Designing a minibinder against a Bacillota deoxynucleoside kinase domain

This site asks one small protein to satisfy two kinds of chemistry. Its helices expose aromatic and aliphatic side chains that favor burial, while among them and in the nearby loops lie polar and charged groups that need partners if they are taken out of water. The target is a deoxynucleoside kinase domain-containing protein from Bacillota. All structures and outcomes here come from computation, so they are plausible predictions that no experiment has checked.

Target sequence: MENQNSVQIVVDGVTGVGKSSLVKIISEEFGLKPFNEMFDDENRLLHKFFYDRERWAFPMQTNFLTNRFKQYKQAMKIGRAVMDRSIYSDRIFARMYLEQGYLSTEEYAVYKNLLYTLLEQIYPPHLLVYLKVDTDEAIRRIHKRGRPDEIAVEREYWDMLNQFYENNYKDFNLGKLLKIEVDHLDYVHLYEDKAFILNQIKQALNSNEKYIV

Starting binder sequence: MSLAEIMEDFLESLEQDLKEQLEKTGDPNDPKAQRLKRQIKLVEPIIEFAKENDDESDNLYIFEGFDLS

Here is the predicted structure of the unmutated complex.
Amino acid sequence: MENQNSVQIVVDGVTGVGKSSLVKIISEEFGLKPFNEMFDDENRLLHKFFYDRERWAFPMQTNFLTNRFKQYKQAMKIGRAVMDRSIYSDRIFARMYLEQGYLSTEEYAVYKNLLYTLLEQIYPPHLLVYLKVDTDEAIRRIHKRGRPDEIAVEREYWDMLNQFYENNYKDFNLGKLLKIEVDHLDYVHLYEDKAFILNQIKQALNSNEKYIV
Amino acid sequence: MSLAEIMEDFLESLEQDLKEQLEKTGDPNDPKAQRLKRQIKLVEPIIEFAKENDDESDNLYIFEGFDLS
Repeated sequence: MENQNSVQIVVDGVTGVGKSSLVKIISEEFGLKPFNEMFDDENRLLHKFFYDRERWAFPMQTNFLTNRFKQYKQAMKIGRAVMDRSIYSDRIFARMYLEQGYLSTEEYAVYKNLLYTLLEQIYPPHLLVYLKVDTDEAIRRIHKRGRPDEIAVEREYWDMLNQFYENNYKDFNLGKLLKIEVDHLDYVHLYEDKAFILNQIKQALNSNEKYIV
Repeated sequence: MSLAEIMEDFLESLEQDLKEQLEKTGDPNDPKAQRLKRQIKLVEPIIEFAKENDDESDNLYIFEGFDLS
């Protein structure tokens, strides 16, 4: 069953893995409208969360979830879109905040109920592309990119984020998944690597299999 | 839709689910009904906060997901 109004491709992966670059490449190759990861910090909840994480994590996370839902519905209405992350990865961050003690188990249970209530109102992307990278390579790419806020973050955070990403996609059943190990790929600068990743994506879009390596 | 509107719709769905569960079981101490009551109590303050701080403009910012640290 094809839903022609659903998002074509969602690109997901840990910070620094190259999602935005791949979204641009996919947009140009397949003629898709790109959607960057964007949030409306309405009510200044992100700021409040930074100041007092345990008090504001739950309102902040519900705000992010609803913004991802709104953005996804806009992209779904267009249909021919490629997104840099989406509502389908939102639970990764909520689960991390639960692990860090910023969300209580009751708050997390409400979050999950809200998430699945919203998911009932949308269709999954035709393809979710998960870019997998080892933590060491992710850190190397983050440092090469040179964003000061990212460089200041300790290794333990990147390890945790990578583990939560892997756990989320280990048994992913919310849509069709293509997992690409990108530790040794430079699809921005090397034509062969770009051609390889685009071919994997093209094959996955035409496949009936739900999990493709 | 605003945060307040989305959360109000969610609250209405929780309240309807609670009503249906209580009618089905006839038991105010039903475990599912008790969970729904707790969820409603967690949602209500978010709606109040969102209404007090509601803004008409849709201001979208690019965010990487880790800038919270």

The 69-residue binder meets the target with two helices and a long C-terminal loop, called the tail below. Each candidate makes one or two replacements in the working design, the best sequence so far, and is compared with it.

Candidate 1. S13M is predicted to be helpful. Ser13, on the binder's first helix, has no steady contact, whereas the longer, nonpolar methionine reaches the target's Thr117. That packing may contribute, but the pose also shifts, and the binder loses contacts from its Phe49 to the target's Lys48 and from its Phe66 to the target's Glu150. Met13 enters the working design.

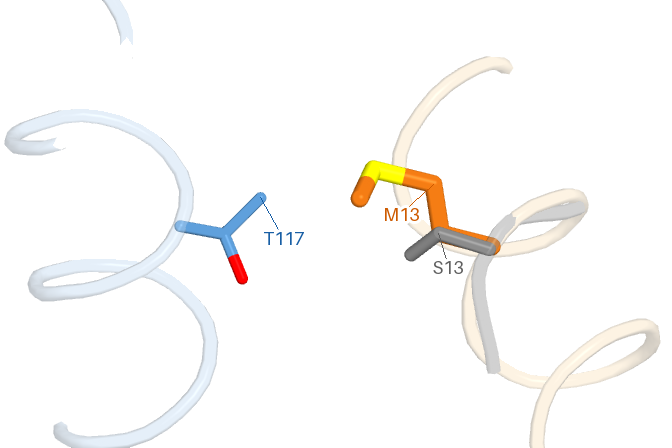
S13M beside the target's Thr117, with the old side chain in gray, the new one in orange and target residues in blue. Only one of the repeated predictions is pictured each time, with dashes for its possible hydrogen bonds; a bond that most other predictions lack is treated as absent in the text.

Candidate 2. I46H with F63L gives a much poorer predicted binder. In the working design, Ile46 on the second helix rests against the target's Phe58 and Pro59, and Phe63 in the tail against the target's Phe39. The candidate has no reliable docked structure. A polar imidazole may suit that nonpolar patch badly, and leucine offers less surface than phenylalanine, but their effects cannot be separated. Neither is kept.

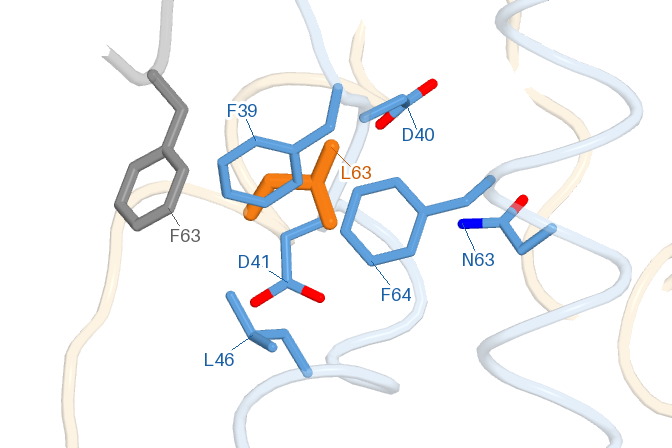
F63L overlaid on the earlier pose, near the target's Phe39, Leu46 and Phe64.

Candidate 3. F10G is predicted to be very harmful. The ring of Phe10, on the binder's first helix, lies across the target's Asn113, Leu114 and Thr117, and with glycine there the model cannot place the binder confidently. Glycine removes the packing surface and also tends to destabilize helices, so both effects may matter. Phe10 stays.

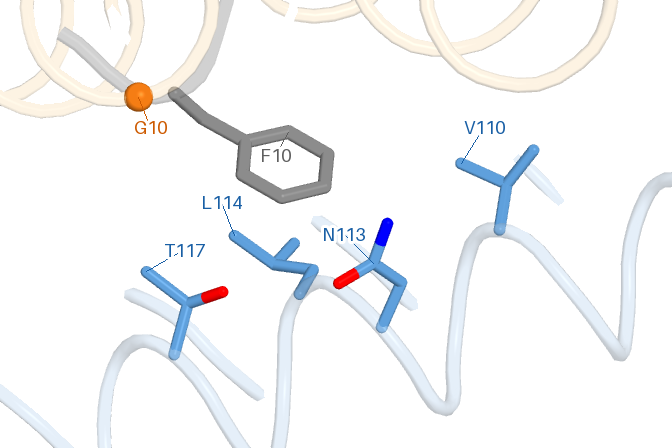
F10G overlaid on the earlier pose, with the target's Val110, Asn113, Leu114 and Thr117.

Candidate 4. F10K and L68S together make a far poorer predicted binder, and are discarded. Lysine brings a flexible, charged chain to the place where the binder's Phe10 covers the target's Leu114, while serine shortens a tail residue that touches the target's Leu46. No trustworthy pose emerges. Loss of the ring would fit the glycine result, although the tail replacement may share responsibility.

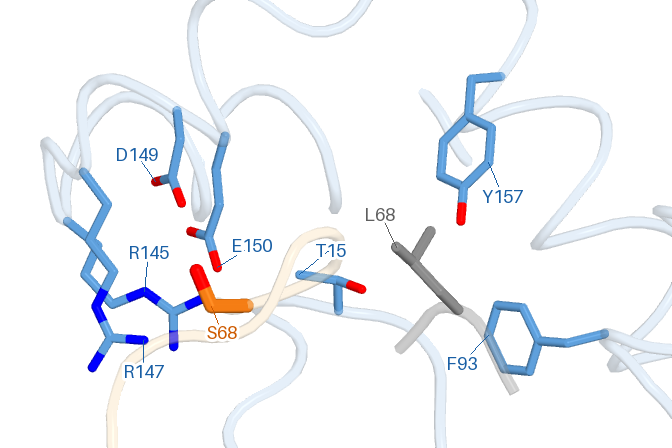
L68S overlaid on the earlier pose, near the target's Phe93, Asp149, Glu150 and Tyr157.

Candidate 5. I46L is predicted to be strongly harmful. The binder's Ile46 packs against the target's Phe58 and Pro59, and its isomer leucine leaves the docking uncertain. The two have the same size and similar hydrophobicity, but isoleucine branches one carbon nearer the backbone. The likely lesson is that this patch selects for shape, so the working design keeps isoleucine.

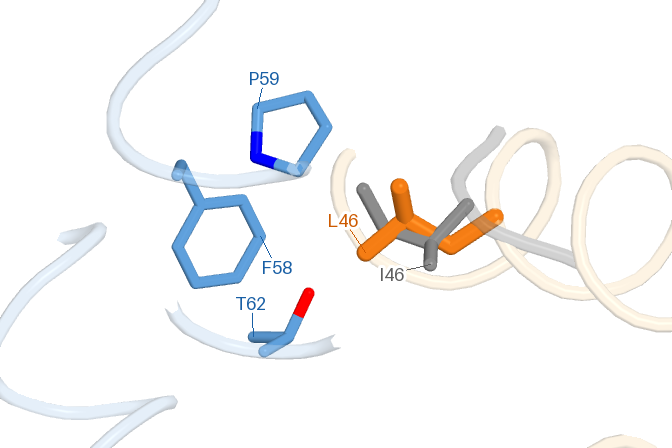
I46L beside the target's Phe58, Pro59 and Thr62.

Candidate 6. Combining Q39I with Y61I yields a much poorer predicted binder, with no dependable pose. Gln39, on the binder's second helix, packs against the target's Val110 and hydrogen-bonds to its Asn113, a bond that an isoleucine side chain cannot make. The binder's Tyr61 only grazes the target loop around Met38 and Phe39. The lost hydrogen bond is a plausible cause, but neither replacement is tested alone, and both are dropped.

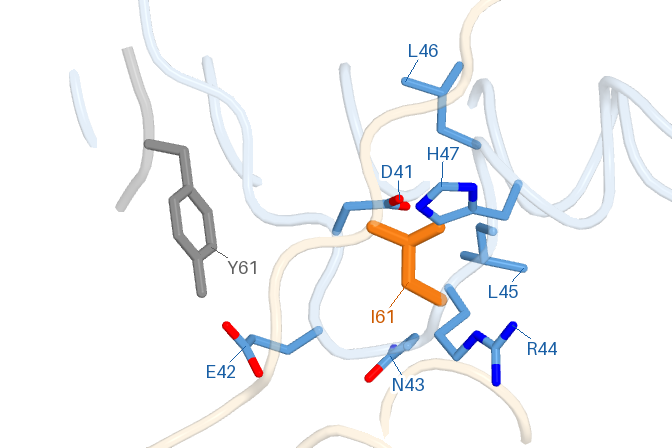
Y61I overlaid on the earlier pose, alongside target residues Asp41 to His47.

Candidate 7. M13E with D67L is predicted to be harmless, with no gain. The binder's Glu13 scarcely reaches the target's Thr117, and its Leu67 gives up the aspartate's packing on the target's Phe93 and backbone hydrogen bond to Tyr157. Meanwhile, the binder's Leu60 and Phe63 pick up the target's Asp40 and Leu46, respectively. Either these compensate or the lost contacts matter little. The working design is unchanged.

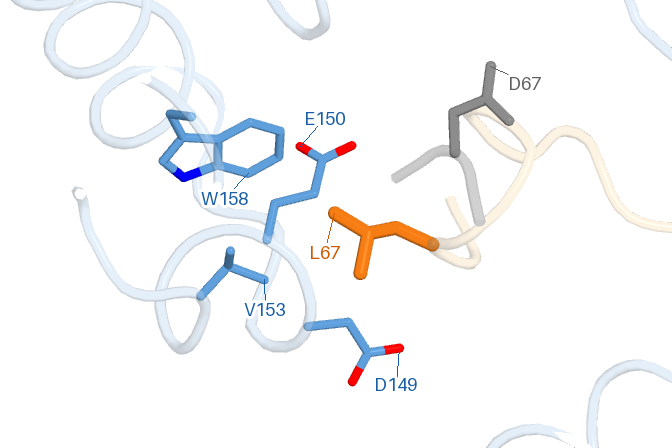
D67L near the target's Asp149, Glu150, Val153 and Trp158, with the old binder overlaid on the new pose.

Candidate 8. Pairing I46Y with D67L produces a poorer predicted binder, which is set aside. Tyrosine puts a bulky ring where the binder's Ile46 fits against the target's Phe58 and Pro59, and the complex is no longer modelled with confidence. Because D67L is tolerated in the previous candidate, suspicion falls on the tyrosine, in keeping with a shape requirement at position 46.

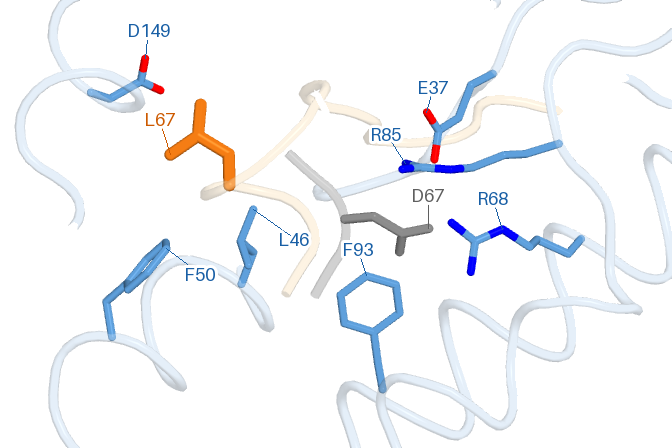
D67L overlaid on the earlier pose, near the target's Arg68, Arg85, Phe93 and Asp149.

Candidate 9. L3F is predicted to be very helpful. Near the start of the binder's first helix, Leu3 touches the target's Asn63 and Thr66, and phenylalanine keeps both while extending to Thr62. Its broader face may cover this stretch of helix more fully. The tail adjusts too, with the binder's Phe66 gaining the target's Val153 and its Leu60 leaving the target's Met38. Phe3 joins the working design.

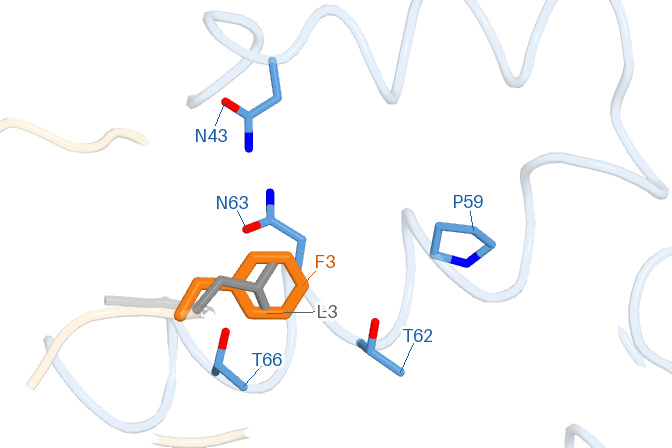
L3F with the target's Pro59, Thr62, Asn63 and Thr66.

Candidate 10. I62E leaves predicted binding about the same. In the tail, Ile62 packs on the target's Met38 and makes a backbone-to-backbone hydrogen bond with its Phe39. Glutamate keeps the packing and trades that bond for a contact and hydrogen bond with the target's Asn36, while the binder's Phe66 loses the target's Val153 and Tyr157. The exchanges appear to balance, and isoleucine is retained.

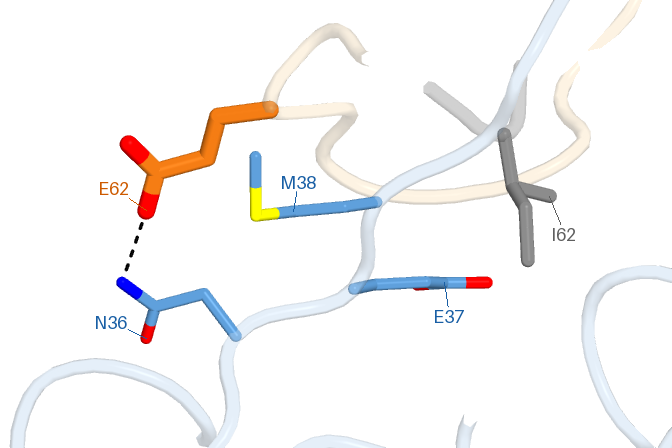
I62E beside the target's Asn36, Glu37 and Met38, with the old binder overlaid on the new pose.

Candidate 11. F3Q together with I62D is predicted to be harmless but no improvement. The binder's Gln3 keeps only the target's Thr66 from the ring's contacts, and its Asp62 merely brushes the target's Glu37. The pose shifts, returning the binder's Leu60 to the target's Met38. The contacts do not explain why these losses cost so little. Neither replacement is adopted.

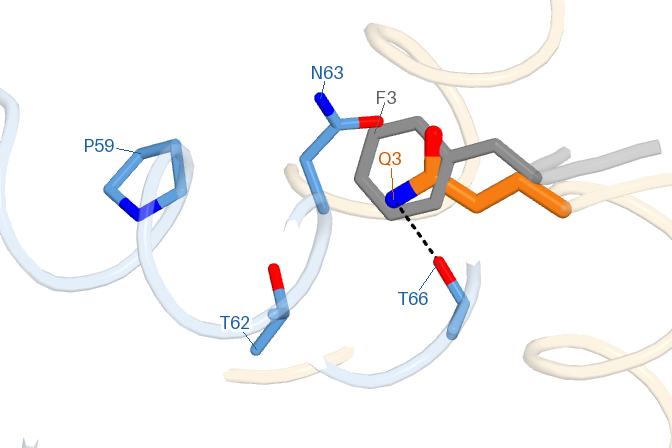
F3Q with the target's Pro59, Thr62, Asn63 and Thr66.

Candidate 12. F3R is neither a better nor a poorer predicted binder. Arginine at binder position 3 packs on the target's Thr66 and Asn67 and hydrogen-bonds to Asn63 and Asn67, though it brings positive charge near Lys70. As the pose moves, the binder's Gln39 loses its bond to the target's Asn113. Polar bonding seems able to stand in for the ring on this partly polar surface. The working design keeps Phe3.

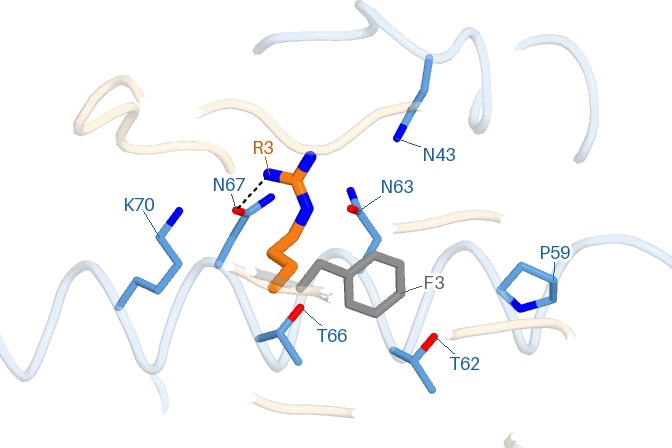
F3R with the target's Thr62, Asn63, Thr66, Asn67 and Lys70.

Candidate 13. For L68M, the prediction is a harmless replacement. Near the tail's end, Leu68 now hardly touches the target's Asp149, whereas methionine packs against it. A nonpolar chain probably gains little from a charged neighbor, and the replacement is not carried forward.

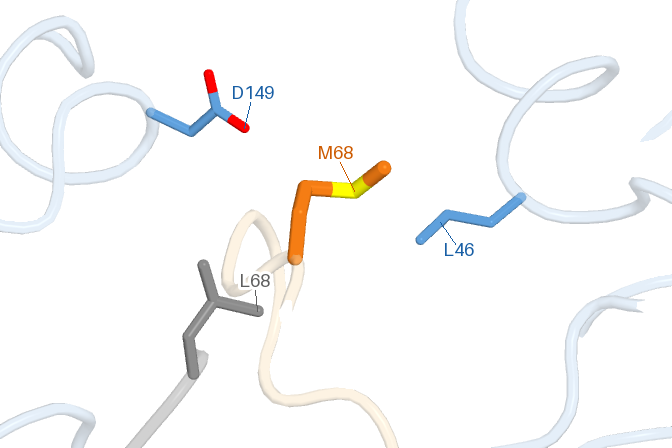
L68M near the target's Leu46 and Asp149, with the old binder overlaid on the new pose.

Candidate 14. E64Y makes no appreciable difference to predicted binding. Neither side chain holds a steady target contact at this tail position. The pose shifts, and the binder's Phe66 exchanges the target's Val153 and Tyr157 for its Phe64, suggesting that the tail has several comparable arrangements. The binder keeps its glutamate.

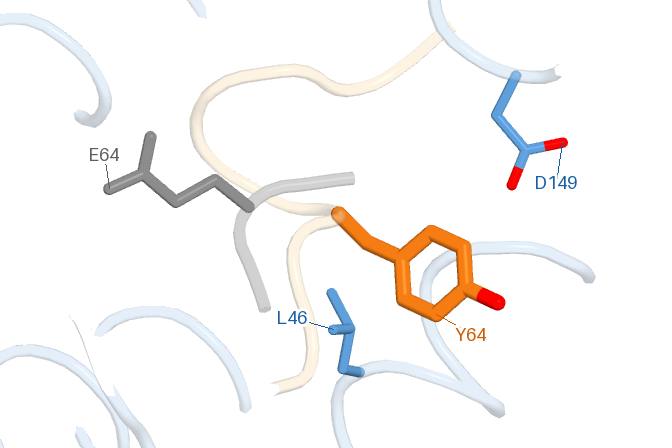
E64Y near the target's Leu46 and Asp149, with the old binder overlaid on the new pose.

Candidate 15. S69V is predicted to be harmless, without benefit. The binder's terminal serine has no lasting partner, while valine packs against the target's Leu46, Met60 and Phe64 and forms backbone hydrogen bonds to its Arg68 and Arg85. These contacts look favorable and do not account for the flat result, though pinning down a mobile chain end may carry a cost. Ser69 remains.

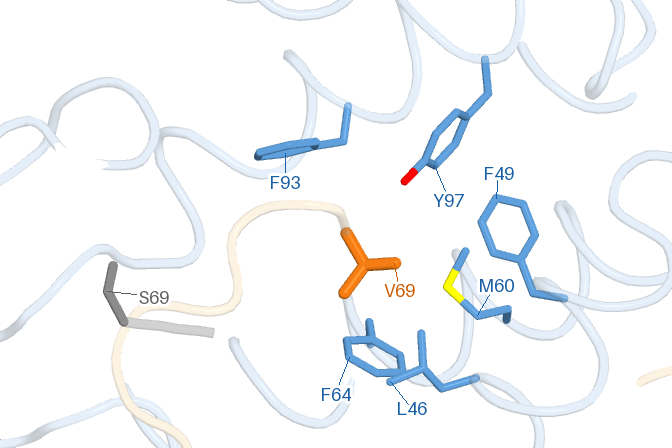
S69V among the target's Leu46, Met60 and Phe64, with the old binder overlaid on the new pose.

Candidate 16. F49W with D54P gives a better predicted binder. On the second helix, Trp49 keeps phenylalanine's packing against the target's Leu45 and Trp56 but loses Asn43. Binder position 54 has no steady contact before or after, though proline may restrict the start of the tail. Further along, the binder's Glu56 gains a salt bridge to the target's Lys48, and the backbones of its Ser57 and Gly65 bond to the target's Asn63 and Tyr97, respectively. Neither replacement can be credited alone, and both enter the working design.

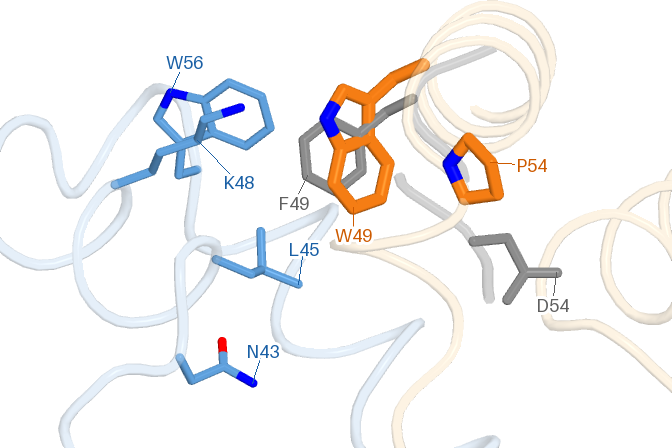
F49W and D54P, with the target's Asn43, Leu45, Lys48 and Trp56.

Candidate 17. E64Q plus D67G leaves predicted binding essentially level. In the working design, Glu64 now hydrogen-bonds to the target's Thr15 and forms a salt bridge with its Arg85, but sits near its acidic Glu37 and Glu150. The binder's Asp67 pairs with the target's Arg53. Glutamine and glycine make only glancing contacts, so relief of repulsion may offset the lost attractions. The pair is not kept.

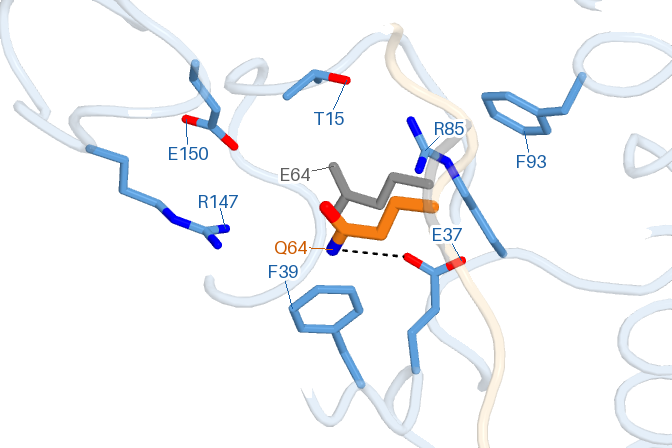
E64Q with the target's Thr15, Glu37, Arg85 and Glu150.

Candidate 18. S69N is predicted to have a neutral effect. The binder's Ser69 only skims the target's Arg53, and asparagine finds no steady partner. The binder's Gly65 loses its bond to the target's Tyr97, and its Phe66 leaves the target's Tyr157, at no evident cost. Serine stays.

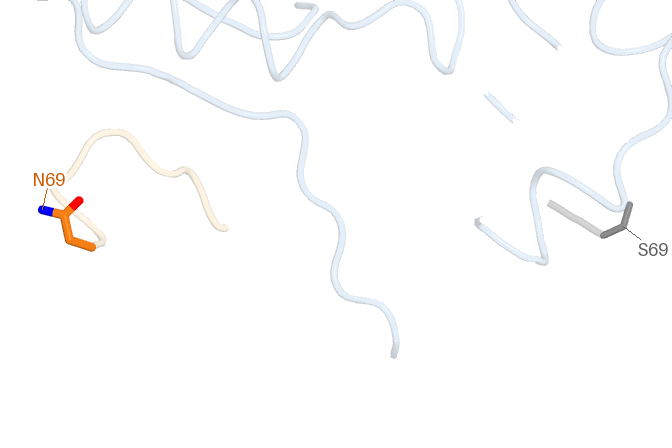
S69N, with the old binder overlaid on the new pose and no target residue close enough to draw.

The best design overall is candidate 16, which carries L3F, S13M, F49W and D54P. It is a far better predicted binder than the starting sequence, and its interface is modelled with confidence.

Final binder sequence: MSFAEIMEDFLEMLEQDLKEQLEKTGDPNDPKAQRLKRQIKLVEPIIEWAKENPDESDNLYIFEGFDLS

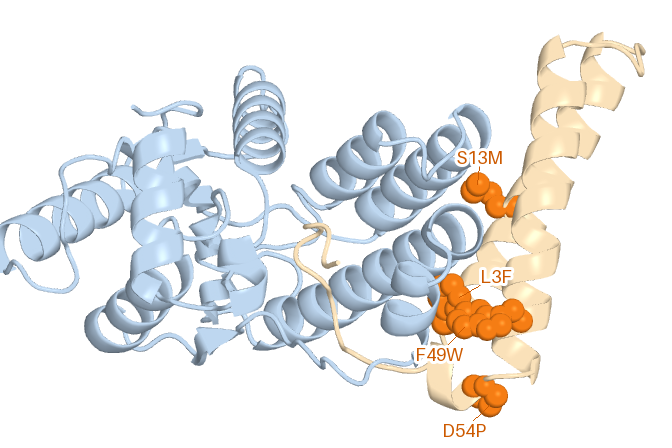
The final complex, with the target in pale blue, the binder in pale orange and side chains that differ from the start as orange spheres.

The predictions favor a binder anchored by well-shaped nonpolar side chains on its two helices. The clearest preferences are phenylalanine at binder position 10, against the target's Val110, Asn113 and Leu114, and isoleucine at position 46, against the target's Phe58 and Pro59. Avoid stripping away the ring at 10 or reshaping the side chain at 46, even to leucine.

At binder position 3, over the target's Thr62, Asn63 and Thr66, phenylalanine is favored over leucine, and arginine does about as well. Methionine is favored over serine at 13, though its packing may be dispensable. Trp49, against the target's Leu45 and Trp56, is supported only together with Pro54. The binder's Gln39, bonded to the target's Asn113, and its Tyr61 and Phe63 are prudent to retain, although the evidence comes from paired replacements.

The tail lies along the target in the final model, but its contacts vary readily. Binder positions 62, 64 and 67 to 69 each tolerate some change, and added contacts there bring no predicted gain. The predictions favor preserving the fit of the helices above adding contacts at the tail's end.